Substitutions in a nanobody against lumazine synthase

A phenylalanine on one of its helices marks this site on the target, an archaeal 6,7-dimethyl-8-ribityllumazine synthase. Both the structures and the binding outcomes below come from computation, not measurement.

Target: MSKKYKIGMVAAEFNFEVTSLMIQRAEAEADFLDVEISRRILVPGVFDMPLAIKTLLKDPEIDAVITLGAVIQGETKHDEVVVAQASRKIMDLSMDFDKPVAFGVTGPGMTELQALDRIEKGRDVVDVVVKMLKRLEGQ

Starting nanobody: QVQLVESGGGLVQAGGSLRLSCAASGITDSAVAMAWYRQDPGKQRALVARIFLSGRIEYDDSVKGRFTISRDNAKNTVHLQMNSLKPEDTAVYYCNALSKSTLYLYWGQGTQVTVSS

The two are predicted to dock like this:
Amino acid sequence: MSKKYKIGMVAAEFNFEVTSLMIQRAEAEADFLDVEISRRILVPGVFDMPLAIKTLLKDPEIDAVITLGAVIQGETKHDEVVVAQASRKIMDLSMDFDKPVAFGVTGPGMTELQALDRIEKGRDVVDVVVKMLKRLEGQ
Amino acid sequence: QVQLVESGGGLVQAGGSLRLSCAASGITDSAVAMAWYRQDPGKQRALVARIFLSGRIEYDDSVKGRFTISRDNAKNTVHLQMNSLKPEDTAVYYCNALSKSTLYLYWGQGTQVTVSS
Repeated sequence: MSKKYKIGMVAAEFNFEVTSLMIQRAEAEADFLDVEISRRILVPGVFDMPLAIKTLLKDPEIDAVITLGAVIQGETKHDEVVVAQASRKIMDLSMDFDKPVAFGVTGPGMTELQALDRIEKGRDVVDVVVKMLKRLEGQ
Repeated sequence: QVQLVESGGGLVQAGGSLRLSCAASGITDSAVAMAWYRQDPGKQRALVARIFLSGRIEYDDSVKGRFTISRDNAKNTVHLQMNSLKPEDTAVYYCNALSKSTLYLYWGQGTQVTVSS
């Protein structure tokens, strides 16, 4: 029938217990929306996401990329720079490859409890890329 | 090939105990999280208990003080000790395990727990 969207996922290893709960939410949302998370790359930290995102975007079978990670306090000014630079580069990569990339990193500056309160972001990033794919396809 | 196998379910009288076990094979590292979920007819699966590789544990409020989750990290085996069972605890219980190396969440096929009055 219609082509099923295929989503790549990049997950950060740092604070992985929190990220793992986001992954569970992303899988549930992908099932609900009838889309496939078809390739998955684990990276050490948020700073390392852009290379993995580029790798997935270069794959013609991948329609969009979601990112999942948590940056918990105790890594103050360094963490802010890392998240800002990753977010900036992610926007560039999305435009360069004409494919949606959703930024699913919680923090910086959050406690673990605050990050746990935001695990639904795992559903949100799937929703965002599917909406973008559908709305851009109508153009 | 990853496979999760539950055991230990069955029929028990109210006030009794059961011990559920789940062994995960084919996961090459220790699972970052293992959990037990329950499913009632016509309802969504709901978390009962989760245990992380770090030893962190989460329980649903309805089972706190009655159920204890434990795991053997080296064997990727999770257990649920169910004490003071009530008829409301009747459900199919599923285990799951999250593999860090694959980033996939794997589910078992479930085991029936029935608590009679």

Numbering is sequential along each chain, without an antibody numbering scheme. That phenylalanine, target Phe16, shares a helical face with Glu17, Ser20, Leu21, Ile23, Gln24 and Glu27, beside strands carrying Met9, Ala11 and Arg40 to Leu42. The binder approaches with all three CDR loops. Each design is made from and compared with the working design, the best so far, which is initially the starting nanobody.

1. Before R56P goes on the order sheet, does it hurt binding? Prediction: yes, severely. Binder Arg56, in CDR2, rests against target Leu116, and with proline there the complex cannot be modelled reliably. Proline gives up reach and charge and constrains the backbone, any of which could matter. The starting nanobody remains the working design.

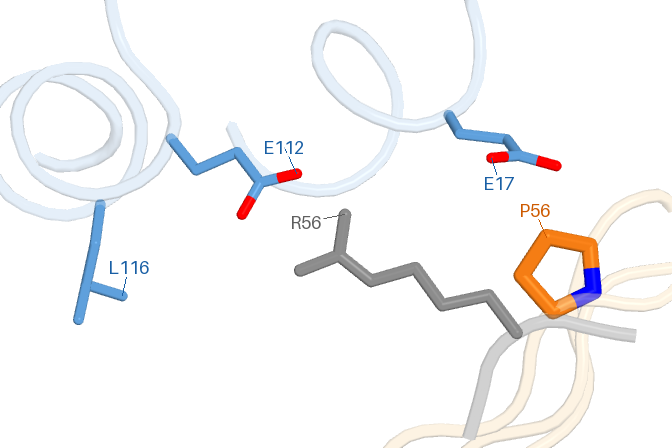
R56P near target Glu17, Glu112 and Leu116, with the old side chain gray, the new one orange and target residues blue. Throughout, dashed lines are the polar contacts of just the one model drawn; only those that persist from model to model count as bonds in the text.

2. Is binding preserved in the L105R variant? Prediction: no, it is greatly reduced. Binder Leu105, in CDR3, lies against target Gln24, while the arginine variant finds no dependable placement. A long, charged side chain may fit poorly against this part of the helix, even with target Glu27 nearby. Leucine stays.

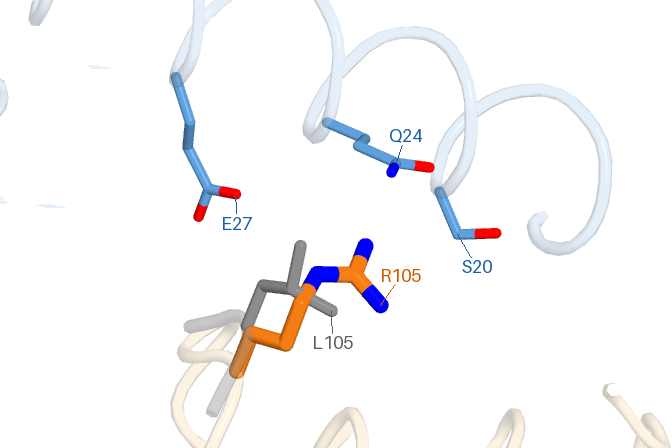
L105R beside target Ser20, Gln24 and Glu27.

3. How does R56Y with Y104R look for binding? Prediction: poor; binding deteriorates. The pair changes the binder's contact with target Leu116 in CDR2 and the tyrosine lying against target Arg40 in CDR3. The resulting model is too uncertain to show which substitution is responsible, and neither is kept.

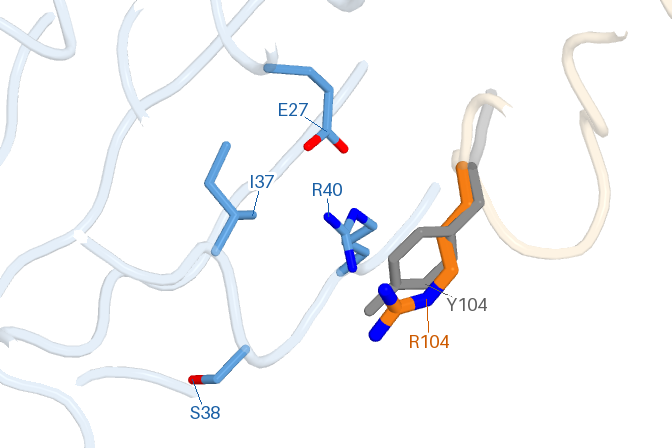
Y104R with target Glu27, Ile37, Ser38 and Arg40.

4. Does F52I hurt binding? Prediction: yes, binding suffers badly. Binder Phe52, in CDR2, covers target Glu17 and Leu21, and the isoleucine variant has no trustworthy pose. Isoleucine is also hydrophobic, so the broad, flat shape of the ring probably matters. Phenylalanine stays.

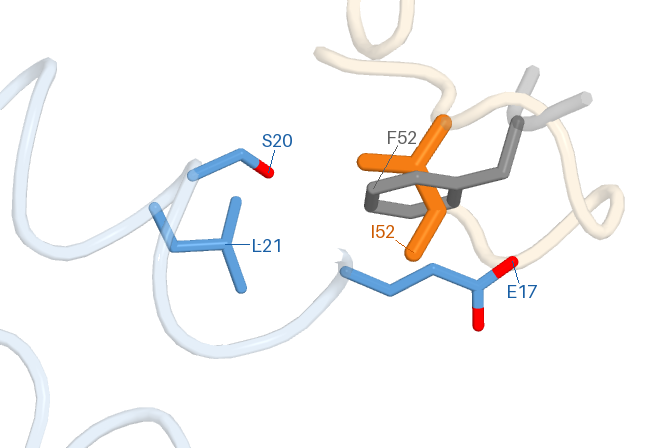
F52I beside target Glu17, Ser20 and Leu21.

5. Is binding preserved with T102K? Prediction: no, it is reduced. Binder Thr102, in CDR3, only grazes target Arg40, yet lysine leaves the docking uncertain. So faint a contact does not explain the loss, although an extra positive charge or an altered loop shape might. The substitution is dropped.

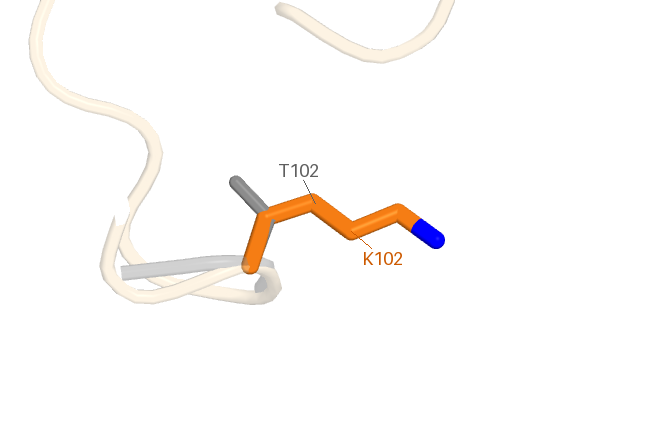
T102K, with no target residue close enough to be drawn.

6. How does K100I with L103I look? Prediction: very poor; binding falls sharply. In CDR3, binder Lys100 forms a salt bridge with target Glu13 and leans on Phe16 and Leu42. Binder Leu103 nestles among target Met9, Ala11, Phe16, Arg40, Ile41 and Leu42, with a backbone hydrogen bond to Arg40. No reliable complex emerges for the variant. The lost charge or the branching of isoleucine close to the backbone could be responsible, and both substitutions are discarded.

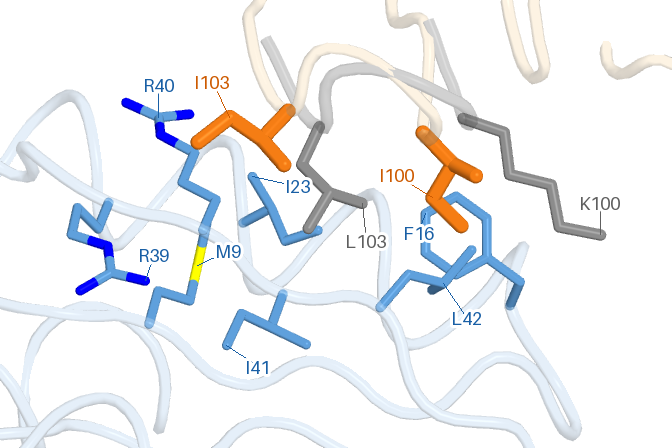
L103I and K100I laid onto the earlier design's pose, near target Met9, Phe16, Ile23 and Arg39 to Leu42.

7. Before Y104S is ordered, does it hurt binding? Prediction: no, it is essentially neutral. Binder Tyr104 rests against target Arg40, whereas serine hydrogen-bonds to it, and binder Tyr37 gains a hydrogen bond to target Gln24. The ring appears dispensable, perhaps because polar contacts compensate. With no clear gain, the working design is unchanged.

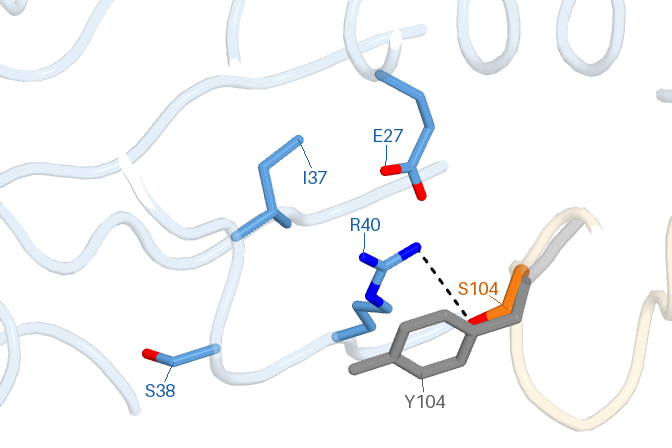
Y104S with target Glu27, Ile37, Ser38 and Arg40.

8. Is binding preserved in the variant with R56F and Y104K? Prediction: no, it is reduced. The original contacts with target Leu116 and Arg40 give way to an uncertain pose. As in design 3, an aromatic residue at binder position 56 arrives with a cation at 104, so their effects cannot be separated. Neither is kept.

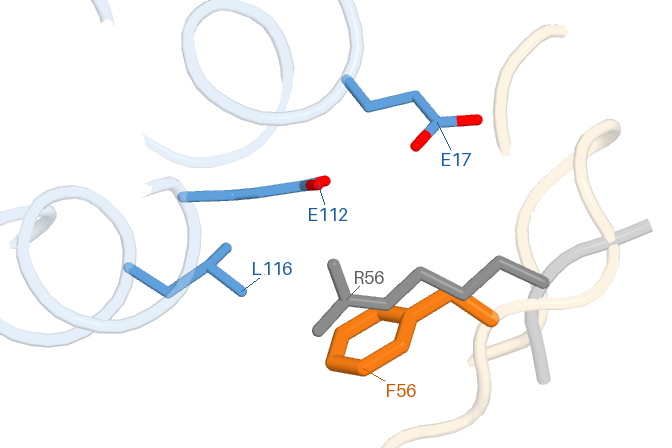
R56F near target Glu17, Glu112 and Leu116.

9. How does F52E with L103M look for binding? Prediction: very poor, with a large loss. Glutamate replaces the binder's ring with an acid beside target Glu17, while flexible methionine replaces the leucine set between target Phe16 and the strands. Either could be costly, but the complex is too uncertain to say. Both are dropped.

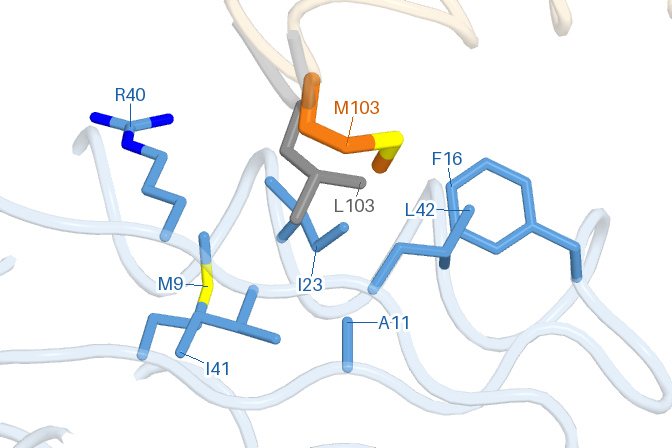
L103M laid onto the earlier design's pose, among target Met9, Ala11, Phe16, Ile23 and Arg40 to Leu42.

10. Does F52R hurt binding? Prediction: yes, greatly. Arginine could in principle pair with target Glu17, but no convincing pose results. A complementary charge apparently cannot replace the ring's contact with target Glu17 and Leu21, so binder Phe52 stays.

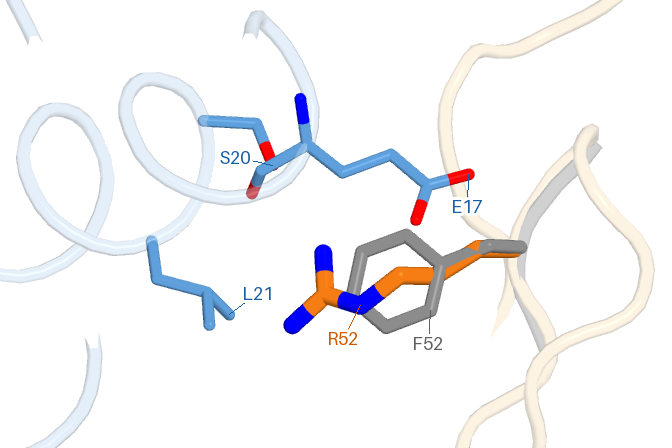
F52R laid onto the earlier design's pose, beside target Glu17, Ser20 and Leu21.

11. Is binding preserved with F52S and L105H? Prediction: no, it is much weaker. Serine is too small to cover target Glu17 and Leu21 as the ring does, and histidine puts a polar ring where leucine meets target Gln24. The variant cannot be placed reliably. This fits the other losses at binder position 52, though histidine may contribute, and neither is retained.

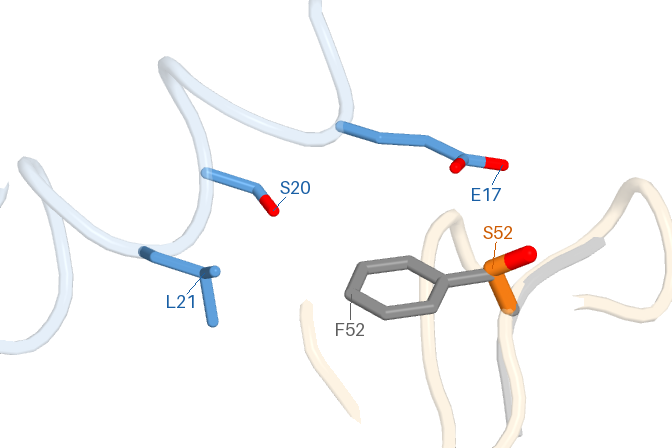
F52S laid onto the earlier design's pose, beside target Glu17, Ser20 and Leu21.

12. How does L98F look for binding? Prediction: very promising; binding improves greatly. Binder Leu98, in CDR3, meets only target Ser20, while phenylalanine spreads across Phe16, Ser20, Ile23 and Gln24. Binder Val32 also reaches target Glu17. The ring probably fills space over the small serine, outweighing the loss of binder Arg50's hydrogen bond to target Gln24 and binder Leu103's contact with target Ala11. This becomes the working design.

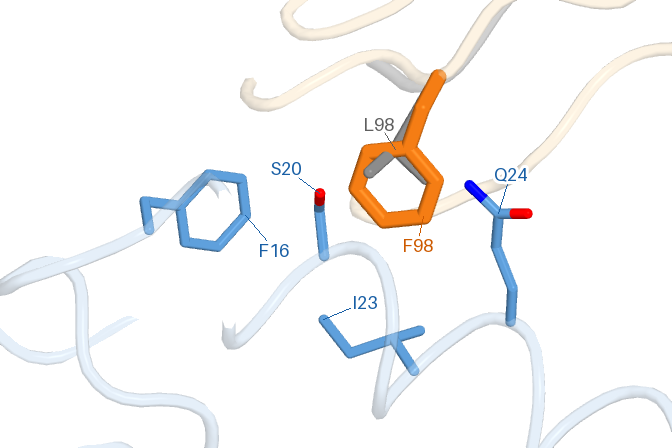
L98F with target Phe16, Ser20, Ile23 and Gln24.

13. Before V32F and Y104R are ordered together, do they hurt binding? Prediction: no, they help. In CDR1, binder Phe32 keeps valine's contacts with target Phe16 and Glu17 and adds Ser20. Binder Arg104 lies against target Arg40, as tyrosine does, despite their like charges. Binder Arg56 gains a salt bridge to target Glu17 as binder Ser54 loses its backbone hydrogen bond there, and binder Leu105 gains a backbone hydrogen bond to target Glu27. Fuller coverage of the helix is a plausible cause, but neither substitution is isolated. Both join the working design.

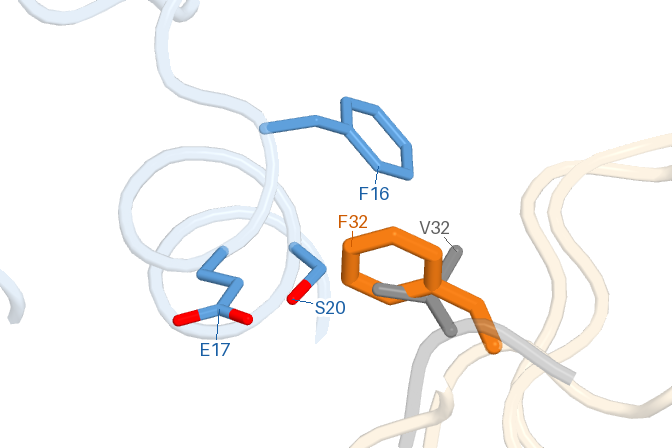
V32F with target Phe16, Glu17 and Ser20.

14. Is binding preserved with L53V and L105S? Prediction: no, it drops steeply. Binder position 53, in CDR2, has no consistent target contact as leucine or valine. Binder Ser105 keeps the backbone hydrogen bond to target Glu27 and adds another hydrogen bond to it, but loses leucine's contact with Gln24. Binder Phe32 also comes away from target Phe16, Glu17 and Ser20. That may account for the drop, though which substitution causes it is unclear. The pair is set aside.

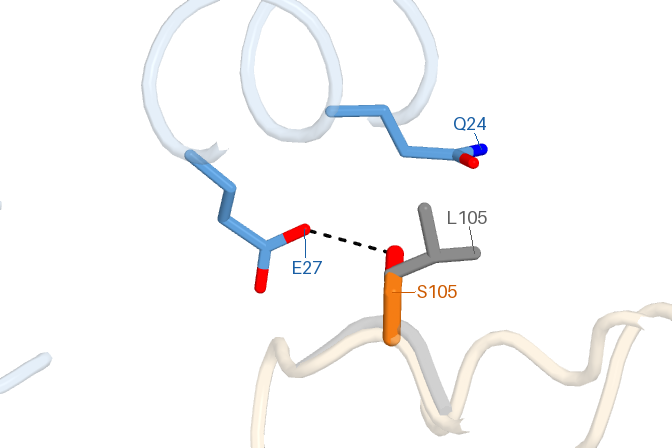
L105S beside target Gln24 and Glu27.

15. How does F32W with R104H look? Prediction: very poor; binding deteriorates markedly. Binder Trp32 still touches target Phe16 and Glu17, but trades close packing against Ser20 for a hydrogen bond. Binder His104 keeps contact with target Arg40, adds a hydrogen bond and relieves the like-charge pairing. These contacts do not explain so large a loss, although tryptophan may be too bulky. Neither is kept.

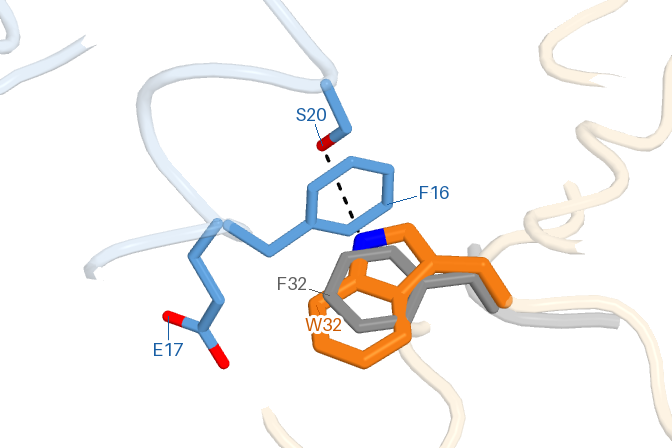
F32W with target Phe16, Glu17 and Ser20.

16. Does F52D hurt binding? Prediction: yes, binding suffers. Aspartate gives up the ring's contacts with target Glu17 and Leu21 and puts a negative charge near Glu17. Binder Ser54 loses its hydrogen bond to that glutamate, and binder Lys100 leaves target Leu42. Binder Leu105 still touches target Glu27 but loses its backbone hydrogen bond. New framework contacts, from binder Gln44 to the target's own Phe32 and from binder Arg45 to target Asp31 by a salt bridge, suggest a shifted pose that does not compensate. Phenylalanine stays.

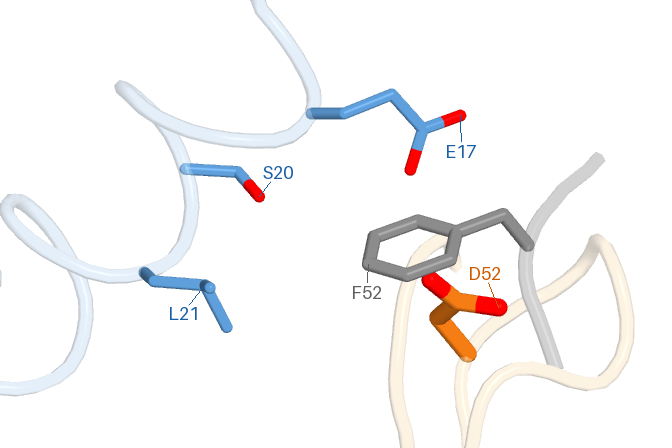
F52D beside target Glu17, Ser20 and Leu21.

17. Is binding preserved with D29E and L105S? Prediction: preserved and improved. Binder position 29, in CDR1, makes no lasting target contact with either acid. Binder Ser105 keeps leucine's contact with target Gln24 and its backbone hydrogen bond to Glu27, and adds a further hydrogen bond to Glu27, while binder Arg56 loses a salt bridge to target Glu112. A hydroxyl suits a carboxylate partner, but serine is never tested alone. The contrast with design 14 suggests that L53V is harmful, that D29E helps indirectly, or both. This pair is carried forward.

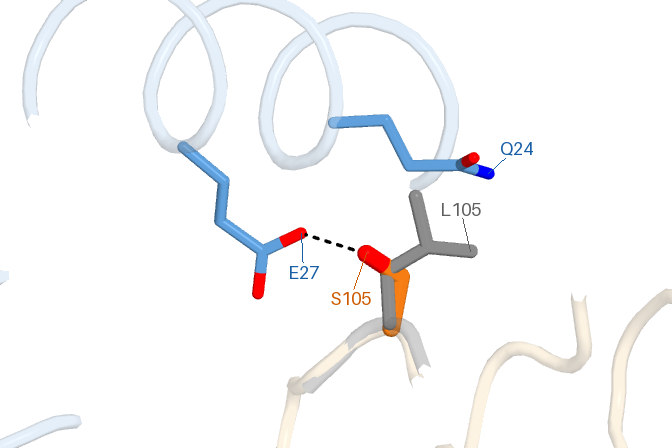
L105S beside target Gln24 and Glu27.

Design 17 is the best overall. It carries D29E, V32F, L98F, Y104R and L105S, has a confidently modelled interface and is predicted to bind far better than the starting nanobody.

Final nanobody: QVQLVESGGGLVQAGGSLRLSCAASGITESAFAMAWYRQDPGKQRALVARIFLSGRIEYDDSVKGRFTISRDNAKNTVHLQMNSLKPEDTAVYYCNAFSKSTLRSYWGQGTQVTVSS

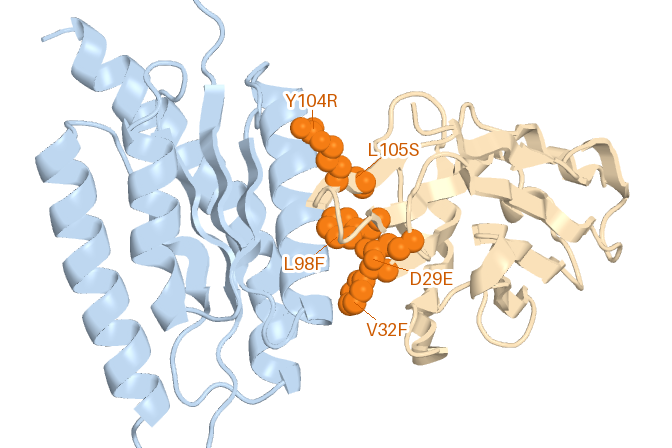
The final complex, with the target pale blue, the binder pale orange and side chains that differ from the start as orange spheres.

For this target, the predictions favor covering the helix from Phe16 to Gln24 with phenylalanine rings. Binder Phe98 gives the clearest gain, Phe52 outperforms every replacement tried, and Phe32 belongs to an improving pair. They also favor keeping binder Leu103 between target Phe16 and the strands, and Lys100 paired with target Glu13, though neither is changed alone. Around these contacts, the best model uses binder Arg56 and Ser54 as polar partners for target Glu17, and Ser105 for target Glu27. Binder position 104 is more permissive, accommodating tyrosine, serine or, alongside Phe32, arginine.

The predictions argue against aliphatic or charged residues at binder position 52, proline at 56, lysine at 102 and arginine at 105. Aromatics at 56, tryptophan at 32 and valine at 53 are also suspect, but only from paired substitutions. Extra hydrogen bonds do not guarantee better predicted binding, and seem most useful when the rings stay seated on the helix.